The site on the UPF0122 protein DXA10_02480, from Bacillota, poses a problem of mixed chemistry. Its helices present leucine, isoleucine and aromatic side chains among carboxylates and lysines, so a binder has to cover greasy surface without stranding charges away from water. The binder here is a 114-residue nanobody. All structures and outcomes are computed, and no experiment backs the predicted quality of any interface.

Target sequence: MAKDLNVTILLDVYGQLLTEKQRNAIDMYYNEDLSLSEIADVIEISRQGVRESIKQGEKHLTNYEEKLGIVERFHNISSKLEKLNALLENTDFDGKDEFYGLIDEISKEI

Starting nanobody: QVQLQESGGGLVQAGGSLRLSCAASGSIFFFDQMGWYRQAPGKQREFVAISWFGITRYAGSVKGRFTISRDNAKNTVYLQMNSLEPEDTAVYYCNVYKSGREYWGQGTQVTVSA

Co-folded model of the target and the binder:
Amino acid sequence: MAKDLNVTILLDVYGQLLTEKQRNAIDMYYNEDLSLSEIADVIEISRQGVRESIKQGEKHLTNYEEKLGIVERFHNISSKLEKLNALLENTDFDGKDEFYGLIDEISKEI
Amino acid sequence: QVQLQESGGGLVQAGGSLRLSCAASGSIFFFDQMGWYRQAPGKQREFVAISWFGITRYAGSVKGRFTISRDNAKNTVYLQMNSLEPEDTAVYYCNVYKSGREYWGQGTQVTVSA
Repeated sequence: MAKDLNVTILLDVYGQLLTEKQRNAIDMYYNEDLSLSEIADVIEISRQGVRESIKQGEKHLTNYEEKLGIVERFHNISSKLEKLNALLENTDFDGKDEFYGLIDEISKEI
Repeated sequence: QVQLQESGGGLVQAGGSLRLSCAASGSIFFFDQMGWYRQAPGKQREFVAISWFGITRYAGSVKGRFTISRDNAKNTVYLQMNSLEPEDTAVYYCNVYKSGREYWGQGTQVTVSA
């Protein structure tokens, strides 16, 4: 479970549950690769405040996944759709394209 | 936000090969779709290939000749195009579907001469 979870995936899935400061600080640090000093200048707080915002935001993101398990559920659903796709590849029948279409549509719900 | 940049297009003889690349500026994860579409002059944009998790899917007209692959560590998707035909001439667009939104690149021209 946790081995596929890094901060950027958790931010993508749960980031709207963070405060704007926490979300922006984590995004700038991990996705934009800004230093703590650069982030501090943008957000207009101390470097220590940026560090604390990132730490608290990371703790919230980890807790959300522990309680909600959405990233793990995405992986499990994706694995099941991969199995279904493989079974369809081994079967000939009319209407097969409709099943592929449904697999593709379900994948977009994730 | 995701920005996409295609490369690798050009002019090639019929029967030849090209490899297209598309680099995404944002993070692309295992549950996000990456793919290729193309548009010939005067025609509608059409599906070419998609890669998602462990699934690849191709338009019938390119199956067996084109191969999609992706490198998630580099946020990059590739299209290996073999046995090219003049009918493959088009602008090829990279596409990403992520969190309910579609993202498109600017396109790269592929021209296959007889």

Numbering runs sequentially along each chain, with no antibody scheme. Every mutation is in the binder.

## Trial 1: F53→L

If F53→L is introduced, binding is predicted to weaken sharply. In CDR2, F53 lies against target H75, S78, S79 and E82, while the leucine variant cannot be placed reliably. A shorter, forked side chain may fit this stretch of helix poorly. The starting design remains the running best.

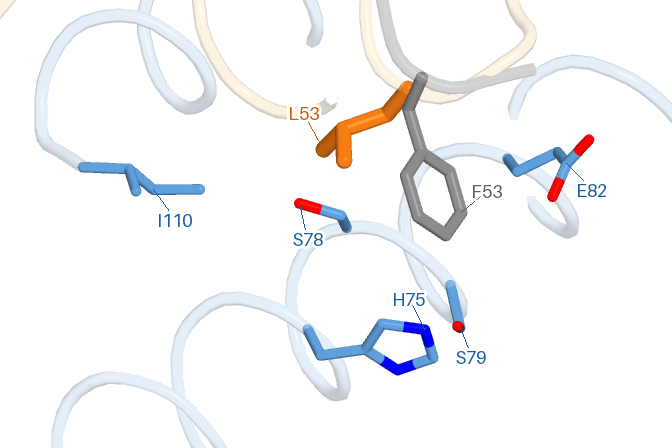
F53→L laid onto the earlier pose, with the old side chain gray, the new one orange and target H75, S78, S79, E82 and I110 blue. Throughout, dashed lines are the polar contacts of just the one model drawn; the text counts only contacts that most of the models share.

## Trial 2: I55→L

I55→L should come out behind the running best. I55, also in CDR2, rests on target E82 and N85, and the variant has no dependable pose. Leucine keeps the volume but moves the branch point, which suggests a problem of shape. I55 stays.

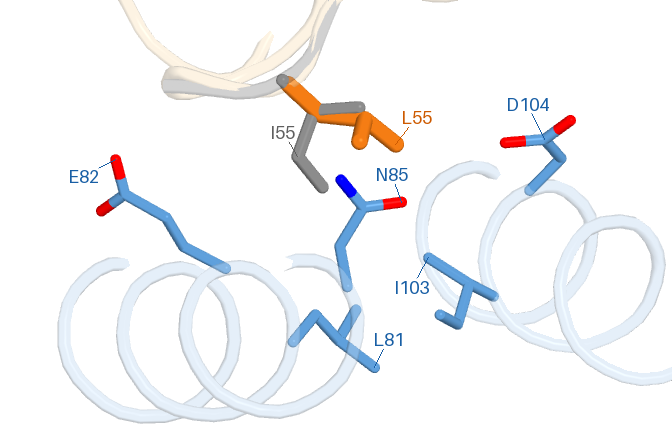
I55→L overlaid on the earlier pose, near target L81, E82 and N85.

## Trial 3: S99→H

The predicted interface for S99→H is better than that of the running best. In CDR3, serine only grazes target D12, whereas histidine hydrogen-bonds to it and makes a backbone-to-backbone hydrogen bond with target I110. Binder G100 gains a similar bond with target K108, and binder I50 meets target D104. The longer polar side chain plausibly helps seat the loop, although binder D32 now approaches the like charge of target D12. H99 is carried forward.

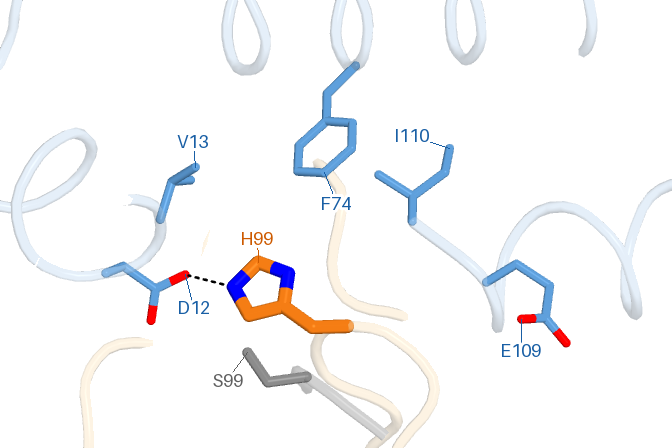
S99→H with target D12, V13, F74, E109 and I110.

## Trial 4: S27→L, W52→E, R57→Y

Together, S27→L, W52→E and R57→Y seem to diminish predicted affinity greatly. In CDR1, S27 hydrogen-bonds to target N31. In CDR2, W52 covers target S78, L81 and S107, while R57 hydrogen-bonds to target N85, lies on Y100 and forms a salt bridge with D104. No trustworthy pose emerges for the variant. Burying a carboxylate in place of the indole could be costly, but this trial cannot separate the mutations. None is kept.

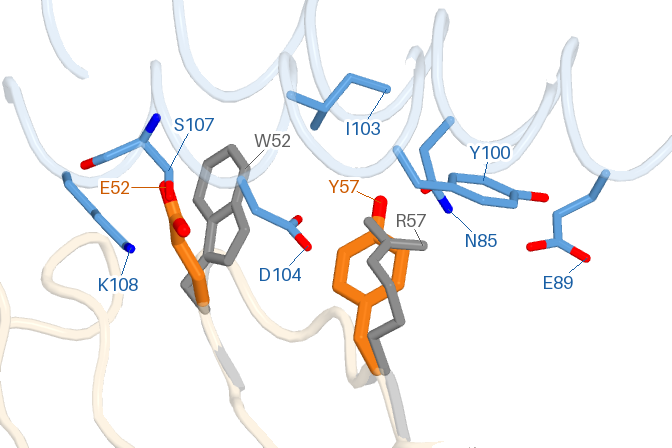
R57→Y and W52→E overlaid on the earlier pose, with target N85, Y100, I103, D104 and S107.

## Trial 5: I50→D

I50→D is expected to impair binding severely. I50 in CDR2 sits against target D104, and the variant's placement is uncertain. Aspartate would remove hydrophobic surface and bring acids together, either of which could explain the loss. I50 stays.

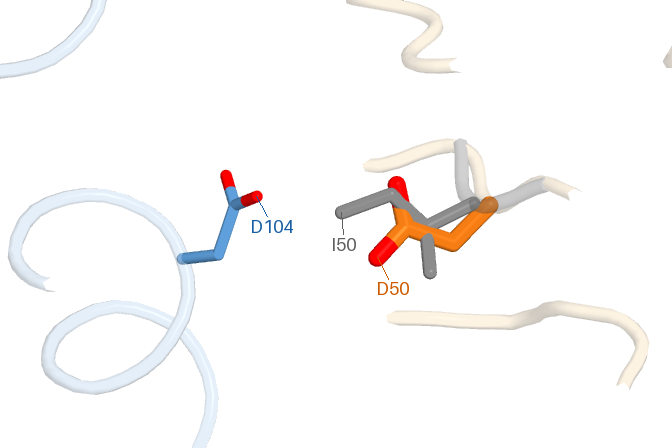
I50→D overlaid on the earlier pose, beside target D104.

## Trial 6: I55→V

With I55→V, computed affinity roughly matches the running best. Valine keeps the contacts with target E82 and N85, while binder W52 trades target S78 for I103 and a hydrogen bond to D104. Given the leucine result, branching at the β-carbon may matter more here than size. The mutation is not carried forward.

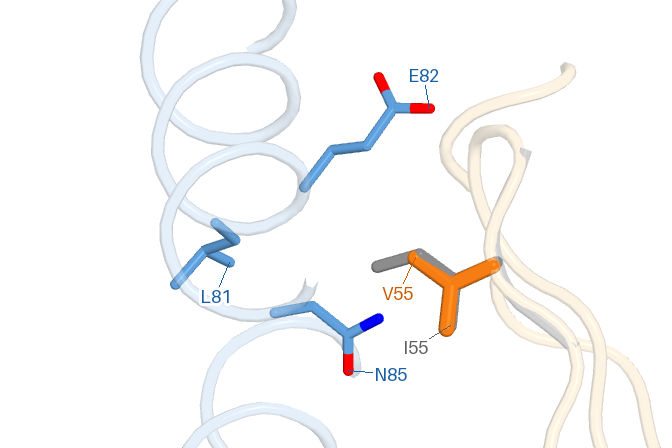
I55→V with target L81, E82 and N85.

## Trial 7: K98→A

If K98→A is introduced, modelled binding becomes much weaker. K98 in CDR3 forms a salt bridge with target D12. Alanine has neither the reach nor the charge for this, and the variant finds no convincing pose, so the ion pair may anchor the loop. K98 stays.

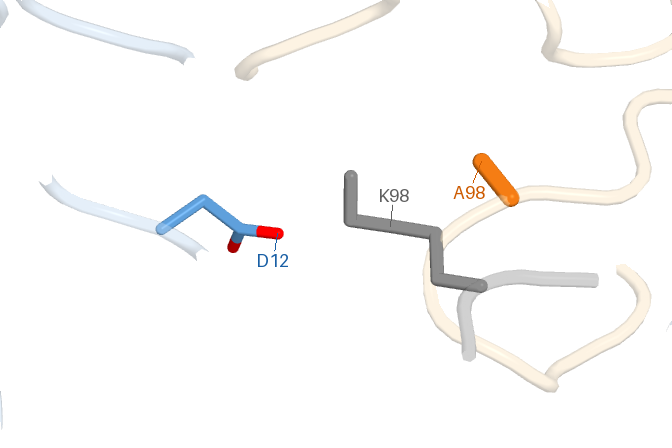
K98→A with target D12.

## Trial 8: G100→R

G100→R should come out about level with the running best. The CDR3 glycine shares a backbone hydrogen bond with target K108, which arginine merely brushes. Binder H99 also loses its backbone bond to target I110, and binder I50 leaves target D104. These backbone bonds therefore look dispensable. G100 is retained.

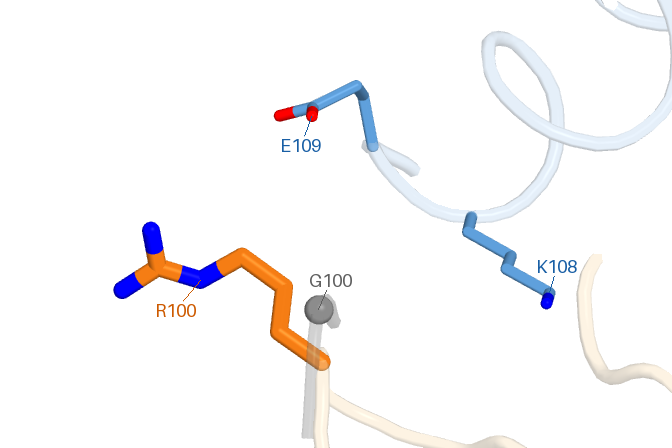
G100→R with target K108 and E109.

## Trial 9: G54→L

The modelled interface for G54→L is far worse than that of the running best. Either residue at this CDR2 position only skims target E82. The CDR3 backbone bonds to target I110 and K108 disappear, but trial 8 loses them harmlessly, so the contacts do not explain the drop. The turn may need a backbone shape that glycine adopts most easily. G54 stays.

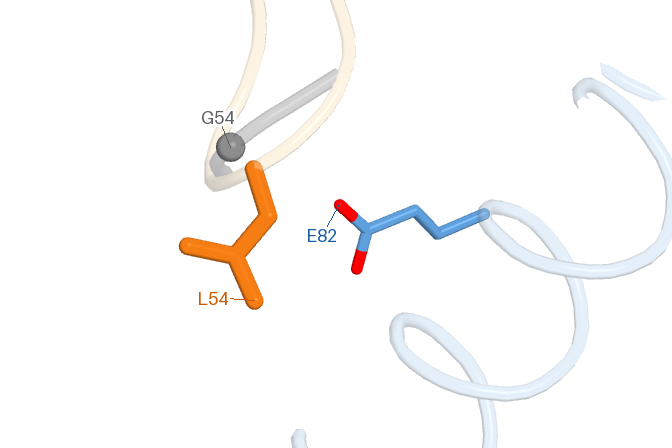
G54→L near target E82, with the old binder laid onto the new pose.

## Trial 10: F29→M

F29→M seems to leave predicted affinity intact. Both CDR1 side chains cover target T8, I9 and D12, suggesting that a flexible hydrophobe can stand in for the ring. Binder W52 gains target I103, binder Y97 hydrogen-bonds to target K108, and binder F30 loses target H75. The running best keeps F29.

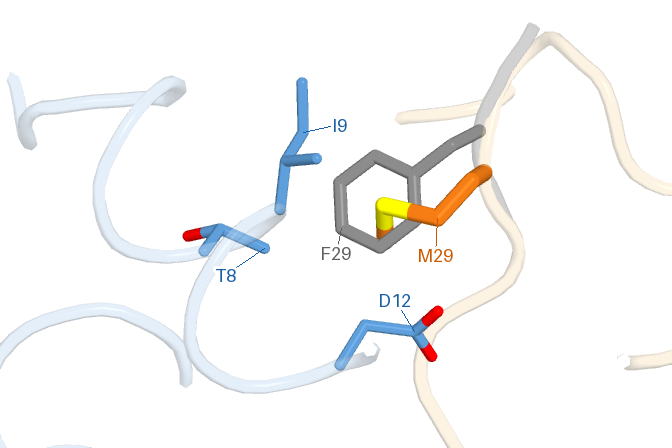
F29→M with target T8, I9 and D12.

## Trial 11: S27→L

S27→L alone probably makes little difference to computed binding. A hydrogen bond to target N31 gives way to packing against T8 and N31. Binder W52 shifts its contacts as in trial 6, binder H99 reaches target F74, and binder D32 moves clear of target D12. This tolerance points to W52→E, R57→Y or both as the trouble in trial 4. S27 is retained.

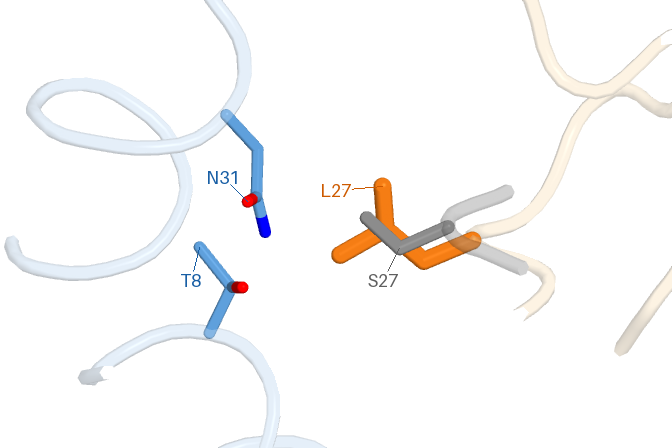
S27→L with target T8 and N31.

## Trial 12: Q33→K, F53→M, R57→G

With Q33→K, F53→M and R57→G, predicted affinity rises far above the running best, and the pose shifts. In CDR1, Q33 hydrogen-bonds to target S107 and the D104 backbone and touches K108. Lysine instead forms a salt bridge with target D104 while resting on S107. Binder M53 gives up target H75, S79 and E82 for the greasier F74 and L81, keeping S78 and adding a backbone hydrogen bond there. Binder G57 surrenders the arginine's bonds to target N85 and D104 and scarcely reaches Y100.

Elsewhere, binder F30, F47 and W52 gain target S78, Y100 and I103, respectively, while binder F31, W52 and I55 lose target I110, S78 and E82. Lysine plausibly takes over the arginine's ion pair, and unbranched methionine may reach where leucine cannot, but no mutation can be credited alone. All three are carried forward.

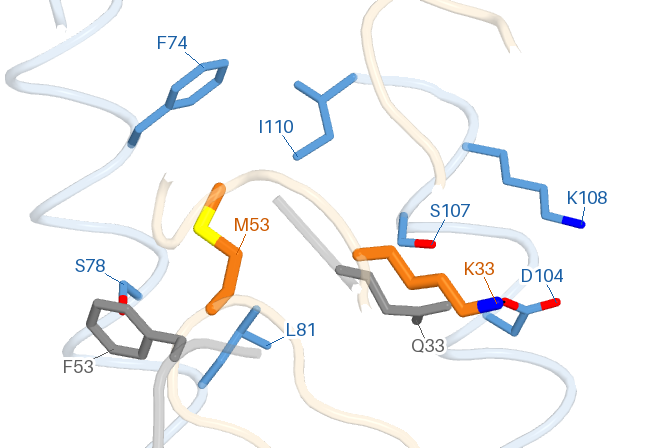
F53→M and Q33→K with target F74, S78, L81, D104 and S107.

## Trial 13: K98→R

If K98→R is introduced, binding is expected to weaken greatly. Arginine keeps the charge that pairs with target D12, yet the variant cannot be positioned with confidence. Taken with the alanine result, this suggests that the site needs lysine's compact ammonium tip as well as its charge. K98 stays.

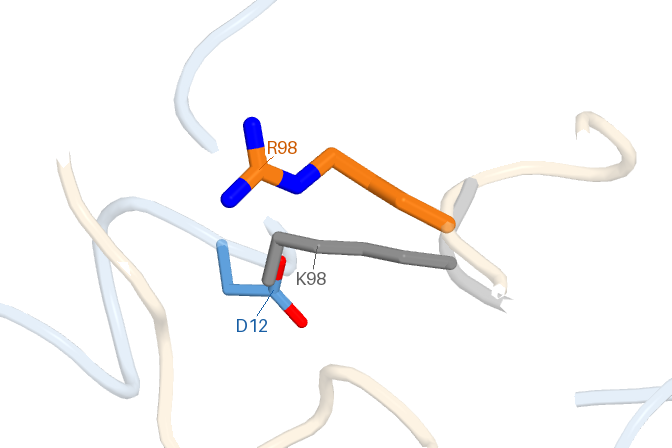
K98→R with target D12.

## Trial 14: F29→L, F31→L, G54→R

The combination of F29→L, F31→L and G54→R should come out far behind the running best. In CDR1, F29 covers target T8, I9 and D12, and F31 spans target I9, D12, V13 and F74. Binder G54 just grazes target S78 and E82. The variant has no reliable pose. Smaller side chains may leave gaps, but trial 9 suggests that losing the glycine could be enough. None is kept.

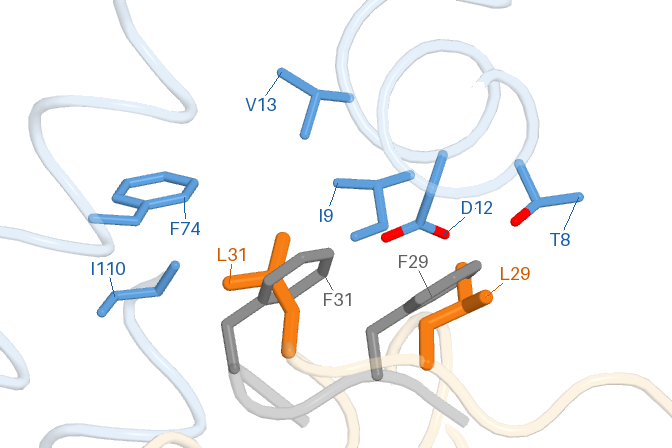
F31→L and F29→L with target T8, I9, D12, V13 and F74.

## Trial 15: I50→K

The predicted interface for I50→K is much worse than that of the running best. I50 now lies against target Y100 and D104, and no credible pose is found with lysine. Since both charges fare badly, this position probably needs nonpolar packing despite the neighbouring acid. I50 stays.

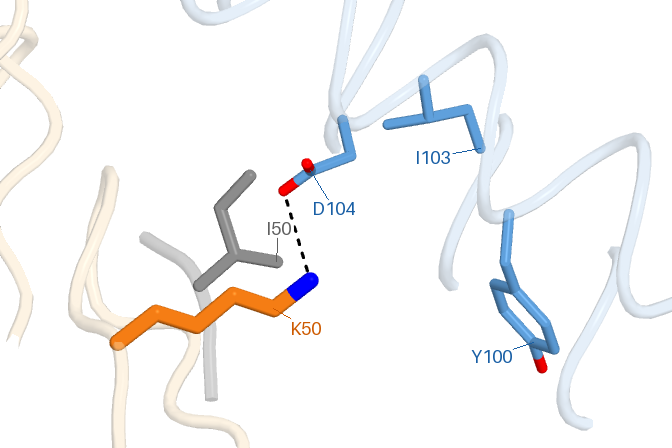
I50→K with target Y100, I103 and D104.

## Trial 16: Y97→F

Y97→F seems to leave modelled affinity about where it is. Either CDR3 ring leans on target K108, so the hydroxyl appears unnecessary. Binder H99 loses its packing against target D12 at no evident cost. Y97 is retained.

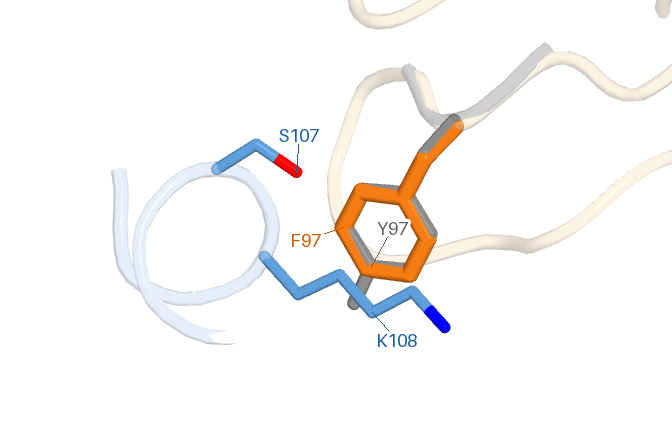
Y97→F with target S107 and K108.

## Trial 17: Y58→K

Y58→K is predicted to improve binding. In CDR2, tyrosine makes only glancing contact with target D97 and Y100, and lysine hardly meets Y100, so direct contacts do not explain the gain. Elsewhere, binder M53 adds target I77 and I110, binder T56 hydrogen-bonds to target N85, and binder I55 loses target I103. The benefit may come from a resettling of the loop. K58 is carried forward.

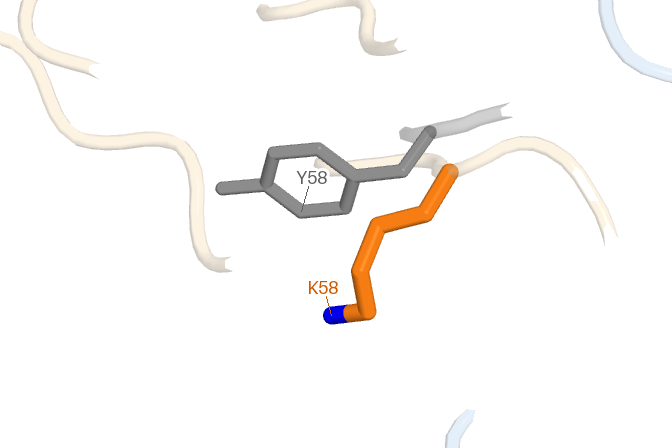
Y58→K, with no target residue near enough to draw.

## The final design

The overall best carries Q33→K, F53→M, R57→G, Y58→K and S99→H. It is predicted to bind far better than the starting design, and its interface is modelled with confidence.

Final sequence: QVQLQESGGGLVQAGGSLRLSCAASGSIFFFDKMGWYRQAPGKQREFVAISWMGITGKAGSVKGRFTISRDNAKNTVYLQMNSLEPEDTAVYYCNVYKHGREYWGQGTQVTVSA

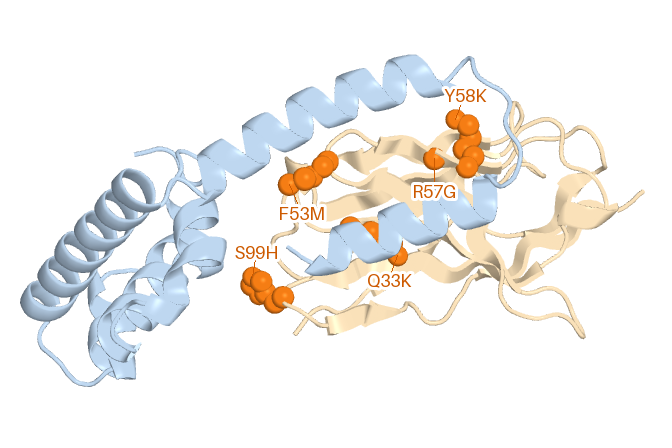
The final complex, with the target pale blue, the binder pale orange and side chains that differ from the start as orange spheres.

## What this target wants

The predictions favor a broad hydrophobic face. Binder F29, F30 and F31 cover the region around target I9, V13 and F74, while binder W52 and M53 together engage target I77, L81, I103, I106 and I110. Binder F47, I50 and I55 gather around target Y100. Position 29 accepts phenylalanine or methionine, position 55 prefers a β-branched side chain, and position 97 takes either ring tried.

They also favor well-placed partners for the target's acids: binder K98 and H99 at target D12, and binder K33 at target D104. K33, M53 and G57 are supported only as a set, and K58 appears to help indirectly.

The predictions argue against either charge at binder position 50, bulk in place of G54, leucine at 53 or 55, and alanine or arginine at 98. Replacing W52 or F31 looks risky, though each is changed only alongside other mutations. Even a chemically conservative swap can be costly on this surface, where shape seems to matter along with charge and hydrophobicity.